The target is an XRE family transcriptional regulator from Brevundimonas, or perhaps one domain of it; proteins of this family typically bind DNA through a helix-turn-helix fold. The binder is a three-helix miniprotein of 63 residues. Every structure and every verdict below is computed, and no experiment stands behind any of them.

Target sequence: MNVAFSEPHRELVRRLVEARIAAGLSQRQLAERLGVDHSWIGKFESERVRLNVIQFLKLADALNIDAGRLLVGLGELSKIPMVATRVGEPKSAE

Starting binder: MSEEERKRRIAEAMTKVAKEIEEAKGKSLKSLIKVAEDFEKEFEDDEEAYDYLFELFIRVLSQ

The predicted pose of the binder on its target:
Amino acid sequence: MNVAFSEPHRELVRRLVEARIAAGLSQRQLAERLGVDHSWIGKFESERVRLNVIQFLKLADALNIDAGRLLVGLGELSKIPMVATRVGEPKSAE
Amino acid sequence: MSEEERKRRIAEAMTKVAKEIEEAKGKSLKSLIKVAEDFEKEFEDDEEAYDYLFELFIRVLSQ
Repeated sequence: MNVAFSEPHRELVRRLVEARIAAGLSQRQLAERLGVDHSWIGKFESERVRLNVIQFLKLADALNIDAGRLLVGLGELSKIPMVATRVGEPKSAE
Repeated sequence: MSEEERKRRIAEAMTKVAKEIEEAKGKSLKSLIKVAEDFEKEFEDDEEAYDYLFELFIRVLSQ
């Protein structure tokens, strides 16, 4: 199973579907906002295509929802390795 | 390009992108989209890099 169909991805899809419904938008209306074919919306909502981060960000924009709010708690569900980080070491300390 | 060089370039880009996401956090969604678009343009058709990018967005934006 690749990362696009993992538990975090399935939960994100559920949140996006709920957001579309709450906005009163059909799949076709959301597709029109994004400039994509409405069949793509149906496939993403039924988990038949993977969602990349750009598609996710554009969906959040079309739905007028904060992307960070849509992602709350998903980092705890992820099994993808964290990016190794060296951030937070100030070179000018002392 | 060797696999080792590709992985090194991805790692360097991820360090830069993490800072760019943090700076764009809470500003505008279009700023975040531009960060992601620039990354995907550099690593065109690299699904592994795209998965790392998505994971990074999740970790930075979900805080």

The site is a largely greasy surface built from several parts of the target. Helical residues supply most of it: L12, V53, I54, F56, L57, K58, D61, A67, G68, L71, L77, S78 and M82. Loop residues L51, N52, V72 and E76 fill in the edges. Charge is sparse but present, with K58 and D61 beside the greasy patch and E76 at another edge.

The starting binder meets this surface with its second and third helices. On helix 2, L29, L32 and I33 lie against the target's L57, while A36, E37 and E40 rest on its I54. On helix 3, F54 sits among the target's L12, L51, N52, V53 and F56, and L53 and F57 touch V53. Further along, I58 meets L74, and L61 and S62 meet L71. Polar contacts surround this core: E47 and D51 form salt bridges with the target's R50, E55 hydrogen-bonds to S78, and R59 hydrogen-bonds to the backbone of I80. This design is the first baseline, and each candidate is compared with the baseline of its moment.

The first candidate carries E55L + R59V + L61E, all on helix 3. Of the two, the baseline and the E55L + R59V + L61E variant, the better predicted binder is the baseline, by a wide margin. In the baseline, E55 and R59 make hydrogen bonds and L61 lies on the target's L71. The model finds no reliable placement for the variant, so its new contacts cannot be read. One plausible factor is the charge that L61E brings to a greasy spot, though the three edits are not separated. The baseline stays.

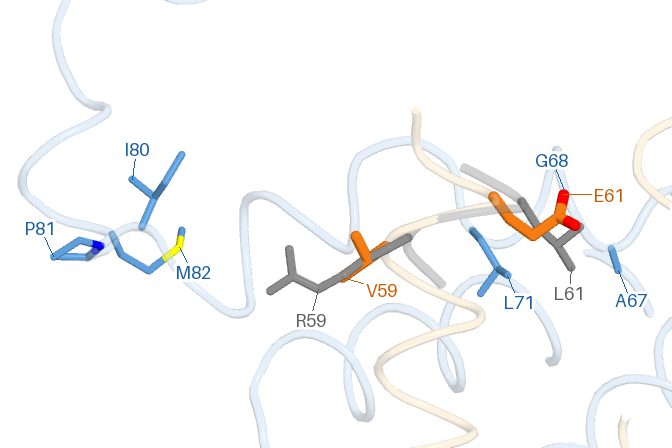
The edits L61E and R59V near the target's A67, G68, L71, I80, P81 and M82, with the old side chains in gray, the new ones in orange and the target's residues in blue. These views use one predicted model apiece and draw its polar contacts as dashes; some don't hold up in repeat predictions, and the text doesn't count them.

The next candidate is L53V + R59L, again on helix 3. The predicted effect of L53V + R59L on binding is negative. L53 had rested on the target's V53, and the shorter valine has no lasting contact there. R59 had hydrogen-bonded to the backbone of I80 and touched M82; leucine does neither, and as a nonpolar side chain it cannot replace that hydrogen bond. F57, though unedited, also loses the target's L57. The baseline is unchanged.

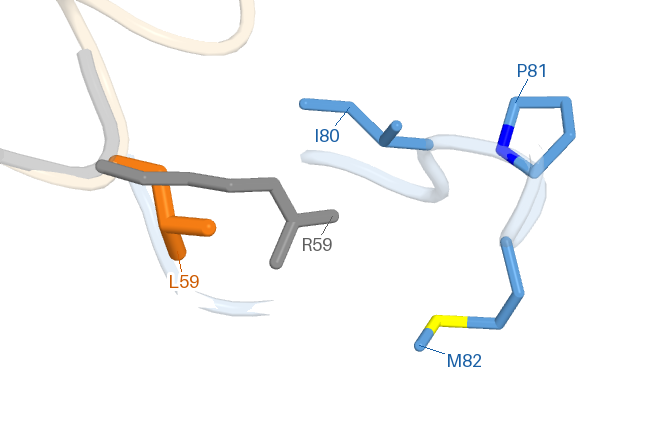
The edit R59L near the target's I80, P81 and M82.

R59I + L61N follows. Given R59I + L61N, the model expects binding that is much diminished. I59 gives up the hydrogen bond to I80 and the contact with M82, and touches the target's S78 instead. N61 still reaches L71, but a polar amide is probably a poorer partner for leucine than another leucine is. The binder also settles differently, with A36 now meeting V53, D51 packing against R50 and F57 meeting F56. These gains do not rescue the prediction, and the baseline stays.

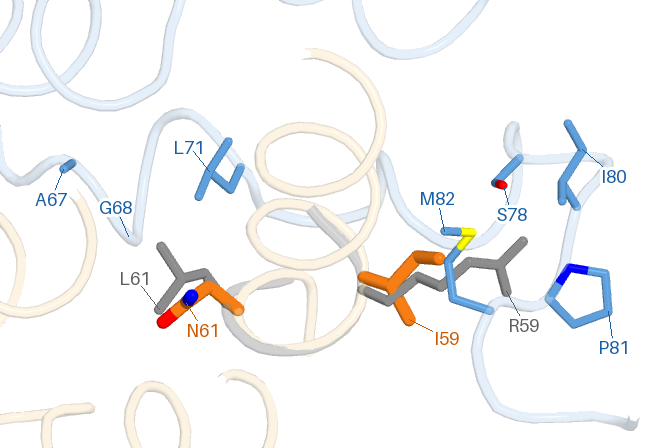
The edits R59I and L61N near the target's A67, G68, L71, S78, I80, P81 and M82.

The next candidate pairs helix 2 with helix 3: L32Y + L61S. Due to L32Y + L61S, the interaction is predicted to be badly undermined. In the baseline, L32 lies on the target's L57 and L61 on its L71. The variant has no dependable modelled placement, so its contacts explain nothing directly. Both edits put a hydroxyl where a purely greasy side chain had been, which may contribute. The baseline holds.

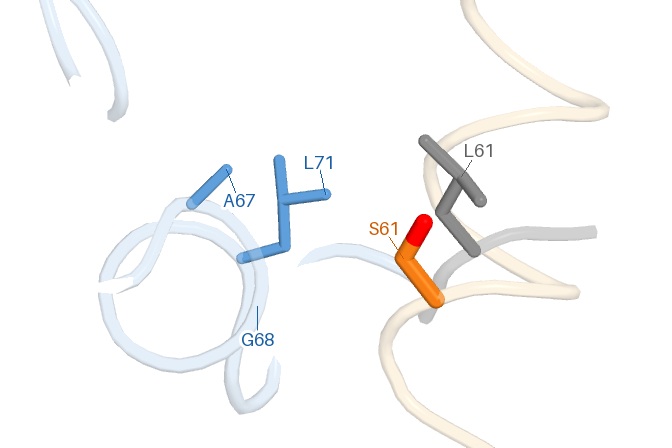
The edit L61S near the target's A67, G68 and L71.

Now comes L29T + Y50S + D51A, with one edit on helix 2 and two near the start of helix 3. Of the two, the baseline and the L29T + Y50S + D51A variant, the better predicted binder is the variant. The contacts do not explain why. T29 keeps the target's L57 and D61 but leaves A60, position 50 has no steady contact before or after, and A51 gives up both the salt bridge with R50 and the contact with V3. The result suggests only that those lost contacts are dispensable in this combination. All three edits are carried forward into the new baseline.

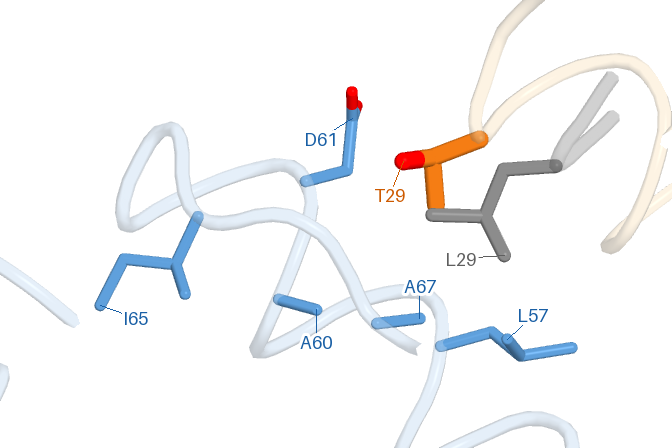
The edit L29T near the target's L57, A60, D61, I65 and A67.

On that baseline, the next candidate is Y52E + L61V. The predicted effect of Y52E + L61V on binding is strongly negative. Y52 had covered the target's I80, P81 and M82, and E52 holds none of them, plausibly because a charged side chain suits that greasy group poorly. V61 still touches L71. The binder shifts as well: A36 trades I54 for V53, F54 gains H9 and E55 hydrogen-bonds to S6, while T29 loses D61 and I33 loses K58. The baseline stays.

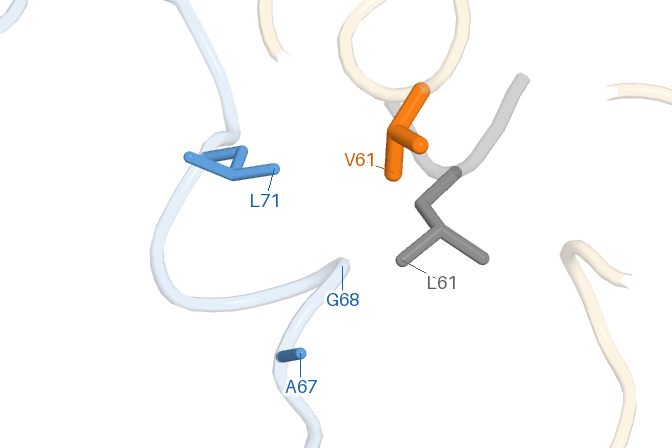
The edit L61V near the target's A67, G68 and L71.

E55D + R59N stays on helix 3. Given E55D + R59N, the model expects binding that is essentially unaltered. E55 had only grazed the target's S78 in this baseline. D55 hydrogen-bonds to S78 and to the backbone of L77, but it also sits close to E76, which carries the same negative charge. N59 meanwhile loses the contact R59 had with M82. Gains and costs may simply cancel. The edits are not adopted.

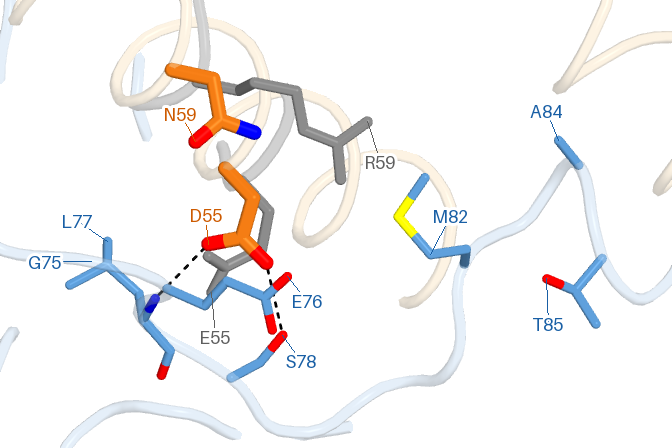
The edits E55D and R59N near the target's G75, E76, L77, S78, M82, A84 and T85.

The next candidate, E37R + E40G, alters two neighboring positions on helix 2. Due to E37R + E40G, the interaction is predicted to be severely undermined. E37 had touched the target's I54 and formed a salt bridge with K58. R37 puts positive charge near positive charge, a likely source of the trouble. G40 has no side chain to lay on I54, and A36 loses I54 too. Y52 gains a hydrogen bond to the backbone of V83, without visible benefit. The baseline stays.

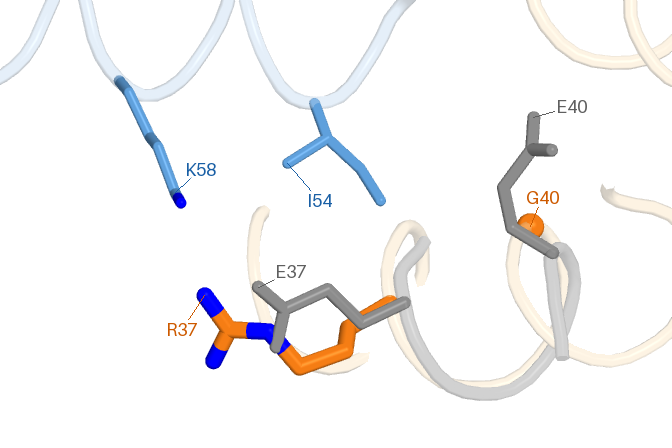
The edits E37R and E40G near the target's I54 and K58.

T29S + I33L + L61S comes next. Of the two, the baseline and the T29S + I33L + L61S variant, the better predicted binder is the baseline, by a large margin. S29 loses the target's L57 and only grazes D61. L33 keeps L57 and gains I54 but leaves K58. S61 has little hold on L71, as expected of a small, polar side chain replacing leucine. The binder also moves: E37 loses its salt bridge with K58 and I58 loses L71, while A36 gains V53, F54 gains H9 and E55 gains a hydrogen bond to S6. The baseline stays.

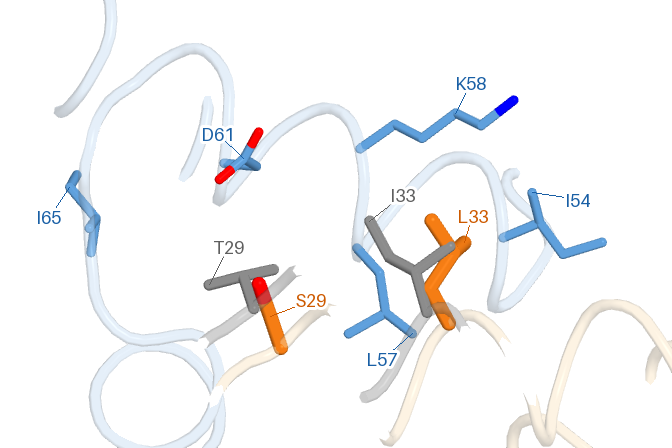
The edits I33L and T29S near the target's I54, L57, K58, D61 and I65.

Toward the end of helix 3, the next candidate makes I58V + S62T. The predicted effect of I58V + S62T on binding is positive. V58 keeps the target's L71 but gives up L74, and T62 stays on L71 as S62 did. F54 loses its touch on L12. The listed contacts therefore shrink, and they do not account for the gain. A possible factor is the extra methyl of threonine, which is friendlier to L71 than serine, but the pair is never split. Both edits join the baseline.

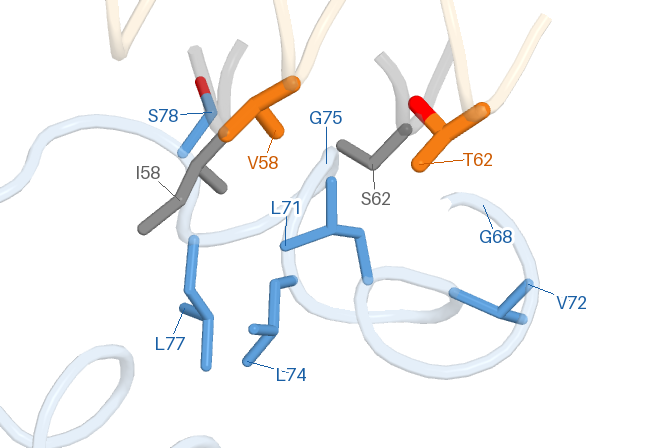
The edits I58V and S62T near the target's G68, L71, V72, L74, G75, L77 and S78.

I33V + F54Y tests two greasy positions. Given I33V + F54Y, the model expects binding that is greatly diminished. V33 keeps the target's L57 and K58, so the visible change lies mostly at 54. F54 had rested among L51, N52, V53 and F56; Y54 keeps V53 but turns to I80 and M82. The added hydroxyl may be unwelcome in a greasy setting. The placement shifts, T29 gains A60, L53 loses V53 and V58 loses L71. The baseline stays.

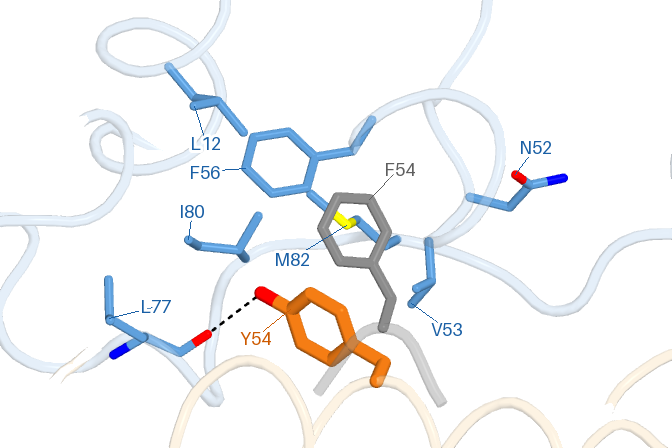
The edit F54Y near the target's L12, N52, V53, F56, L77, I80 and M82.

The next candidate spans helices 1 and 3 with E3T + K7R + L61W. Due to E3T + K7R + L61W, the interaction is predicted to be heavily undermined. Position 3 has no steady contact before or after, and K7 had only a slight touch on the target's K91, which R7 lacks. W61 reaches A67 and G68 as well as L71, so it touches more of the target, yet its bulk may not fit the old arrangement. The binder shifts, E55 gains a hydrogen bond to S78 and T29 loses D61. The baseline stays.

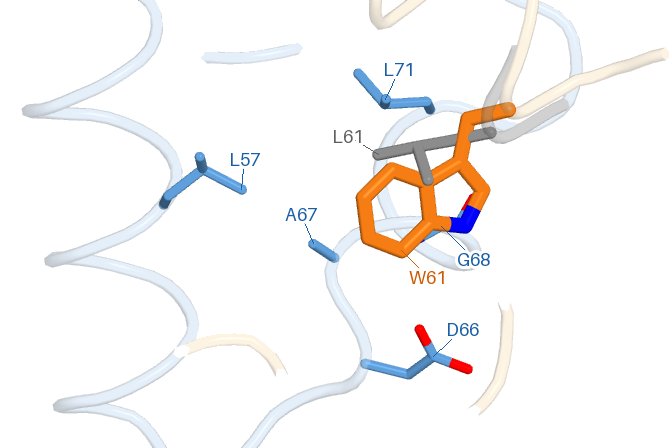
The edit L61W near the target's L57, D66, A67, G68 and L71, with the old binder laid onto the new pose.

E3I + L61R is next. Of the two, the baseline and the E3I + L61R variant, the better predicted binder is the baseline, by far. E3 had no steady partner, whereas L61 lay on the target's L71. The model offers no trustworthy placement for the variant, so the loss cannot be traced through contacts. A positive charge replacing a greasy side chain beside L71 is a reasonable suspect. The baseline stays.

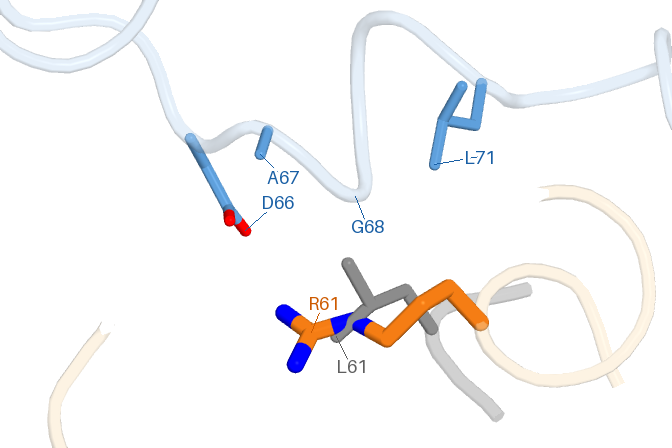
The edit L61R near the target's D66, A67, G68 and L71.

The next candidate is K7Q + K30H + L61H, one edit on each helix. The predicted effect of K7Q + K30H + L61H on binding is strongly negative. Q7 loses the faint touch on the target's K91. K30 had formed a salt bridge with D61, which H30 merely grazes, probably in part because histidine is less reliably charged than lysine. H61 reaches G68 and L71, but E37 loses I54 and V58 loses L71. The baseline stays.

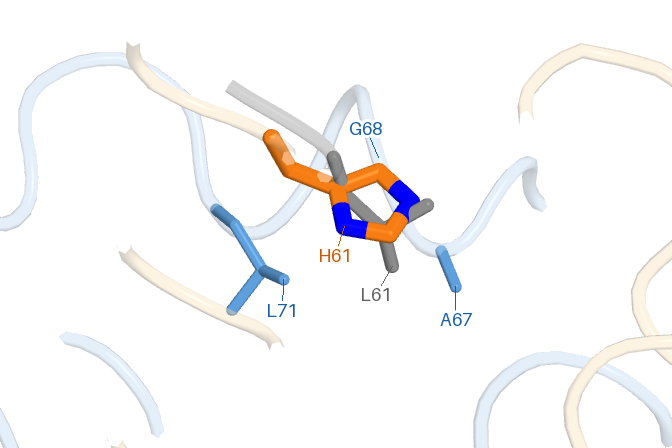
The edit L61H near the target's A67, G68 and L71.

E37K + F57V returns to helix 2 and adds a change on helix 3. Given E37K + F57V, the model expects binding that is diminished. K37 still touches the target's I54, but the salt bridge with K58 gives way to two like charges close together, a likely cost. V57 keeps V53 and loses L57. The binder shifts enough for L61 to gain A67 and G68, which does not compensate. The baseline stays.

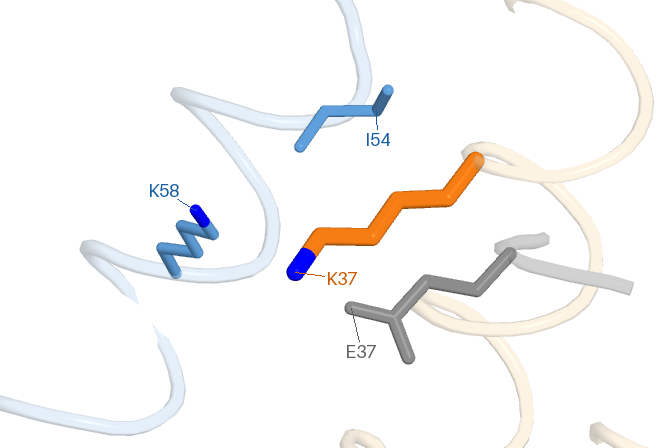
The edit E37K near the target's I54 and K58.

A36W + E48H + F54M comes next. Due to A36W + E48H + F54M, the interaction is predicted to be profoundly undermined. W36 keeps the target's I54 and adds V53, while position 48 has no steady contact either way. M54 keeps V53 but loses L51, N52 and F56, perhaps because it lacks the broad aromatic face of phenylalanine. The binder shifts: F57 gains F56 and L71, L61 gains A67, E40 loses I54 and L53 loses V53. The baseline stays.

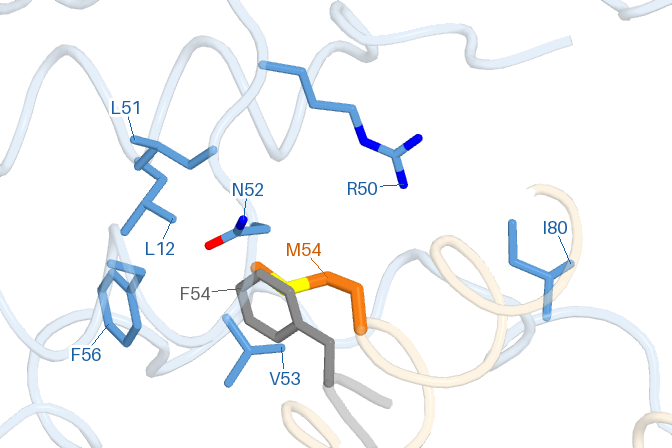
The edit F54M near the target's L12, R50, L51, N52, V53, F56 and I80.

The next candidate is T15V + E40M, on helices 1 and 2. Of the two, the baseline and the T15V + E40M variant, the better predicted binder is the variant. Position 15 has no steady contact with the target before or after. Position 40 touches I54 in both versions, but methionine meets that greasy residue without a charge, which may help. The contacts cannot show how much either edit contributes. Both are carried forward.

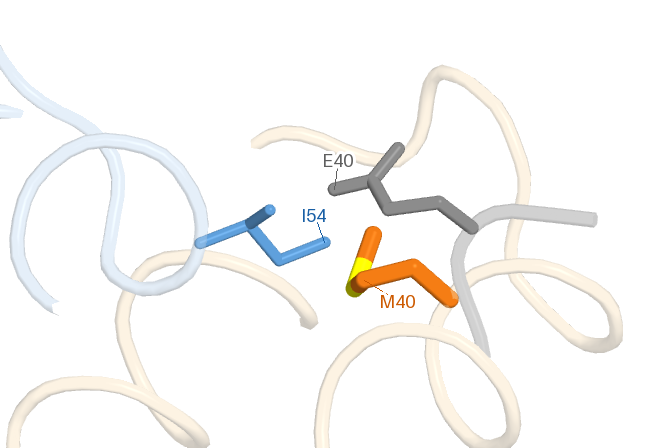
The edit E40M near the target's I54.

That variant is the overall best, and it is predicted to bind far better than the starting design. It carries L29T, Y50S, D51A, I58V, S62T, T15V and E40M.

Final binder: MSEEERKRRIAEAMVKVAKEIEEAKGKSTKSLIKVAEDFMKEFEDDEEASAYLFELFVRVLTQ

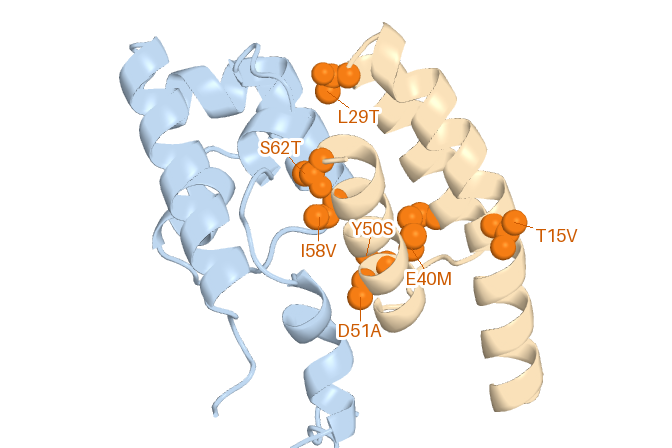
The whole final complex, with the target in pale blue, the binder in pale orange and the side chains that differ from the start shown as orange spheres.

For this target, the predictions favor a greasy core framed by a few well-placed charges. On helix 3, F54 is central, lying against the target's N52, V53, F56 and L77. Both tyrosine and methionine there come with large predicted losses, so a nonpolar aromatic looks best, although each was tried alongside other edits. L53 and F57 support it on V53, and shortening either to valine accompanies a weaker prediction.

Leucine at 61, against the target's L71, is the most consistent preference. Acidic, basic, polar, smaller and larger replacements all appear in candidates with large predicted losses. None was tested alone, so the pattern is suggestive rather than proven. Contact with L71 is evidently not enough, since several of those replacements keep it. Nearby, V58 and T62 are favored as a pair.

On helix 2, the predictions favor L32 and I33 against L57, a small A36 beside I54, and a nonpolar M40 on I54. Charge matters at the rim: a negative side chain at 37 suits the target's K58, and a positive one at 30 suits its D61. Both candidates that put positive charge at 37 are predicted to be weaker.

Other positions look more forgiving. Position 59 accepts asparagine alongside E55D with little predicted change, and position 51 can lose its salt bridge within a favorable combination. What the predictions advise against is charge or added polarity in the greasy core, like charges beside K58, and judging an edit by how many target residues it touches.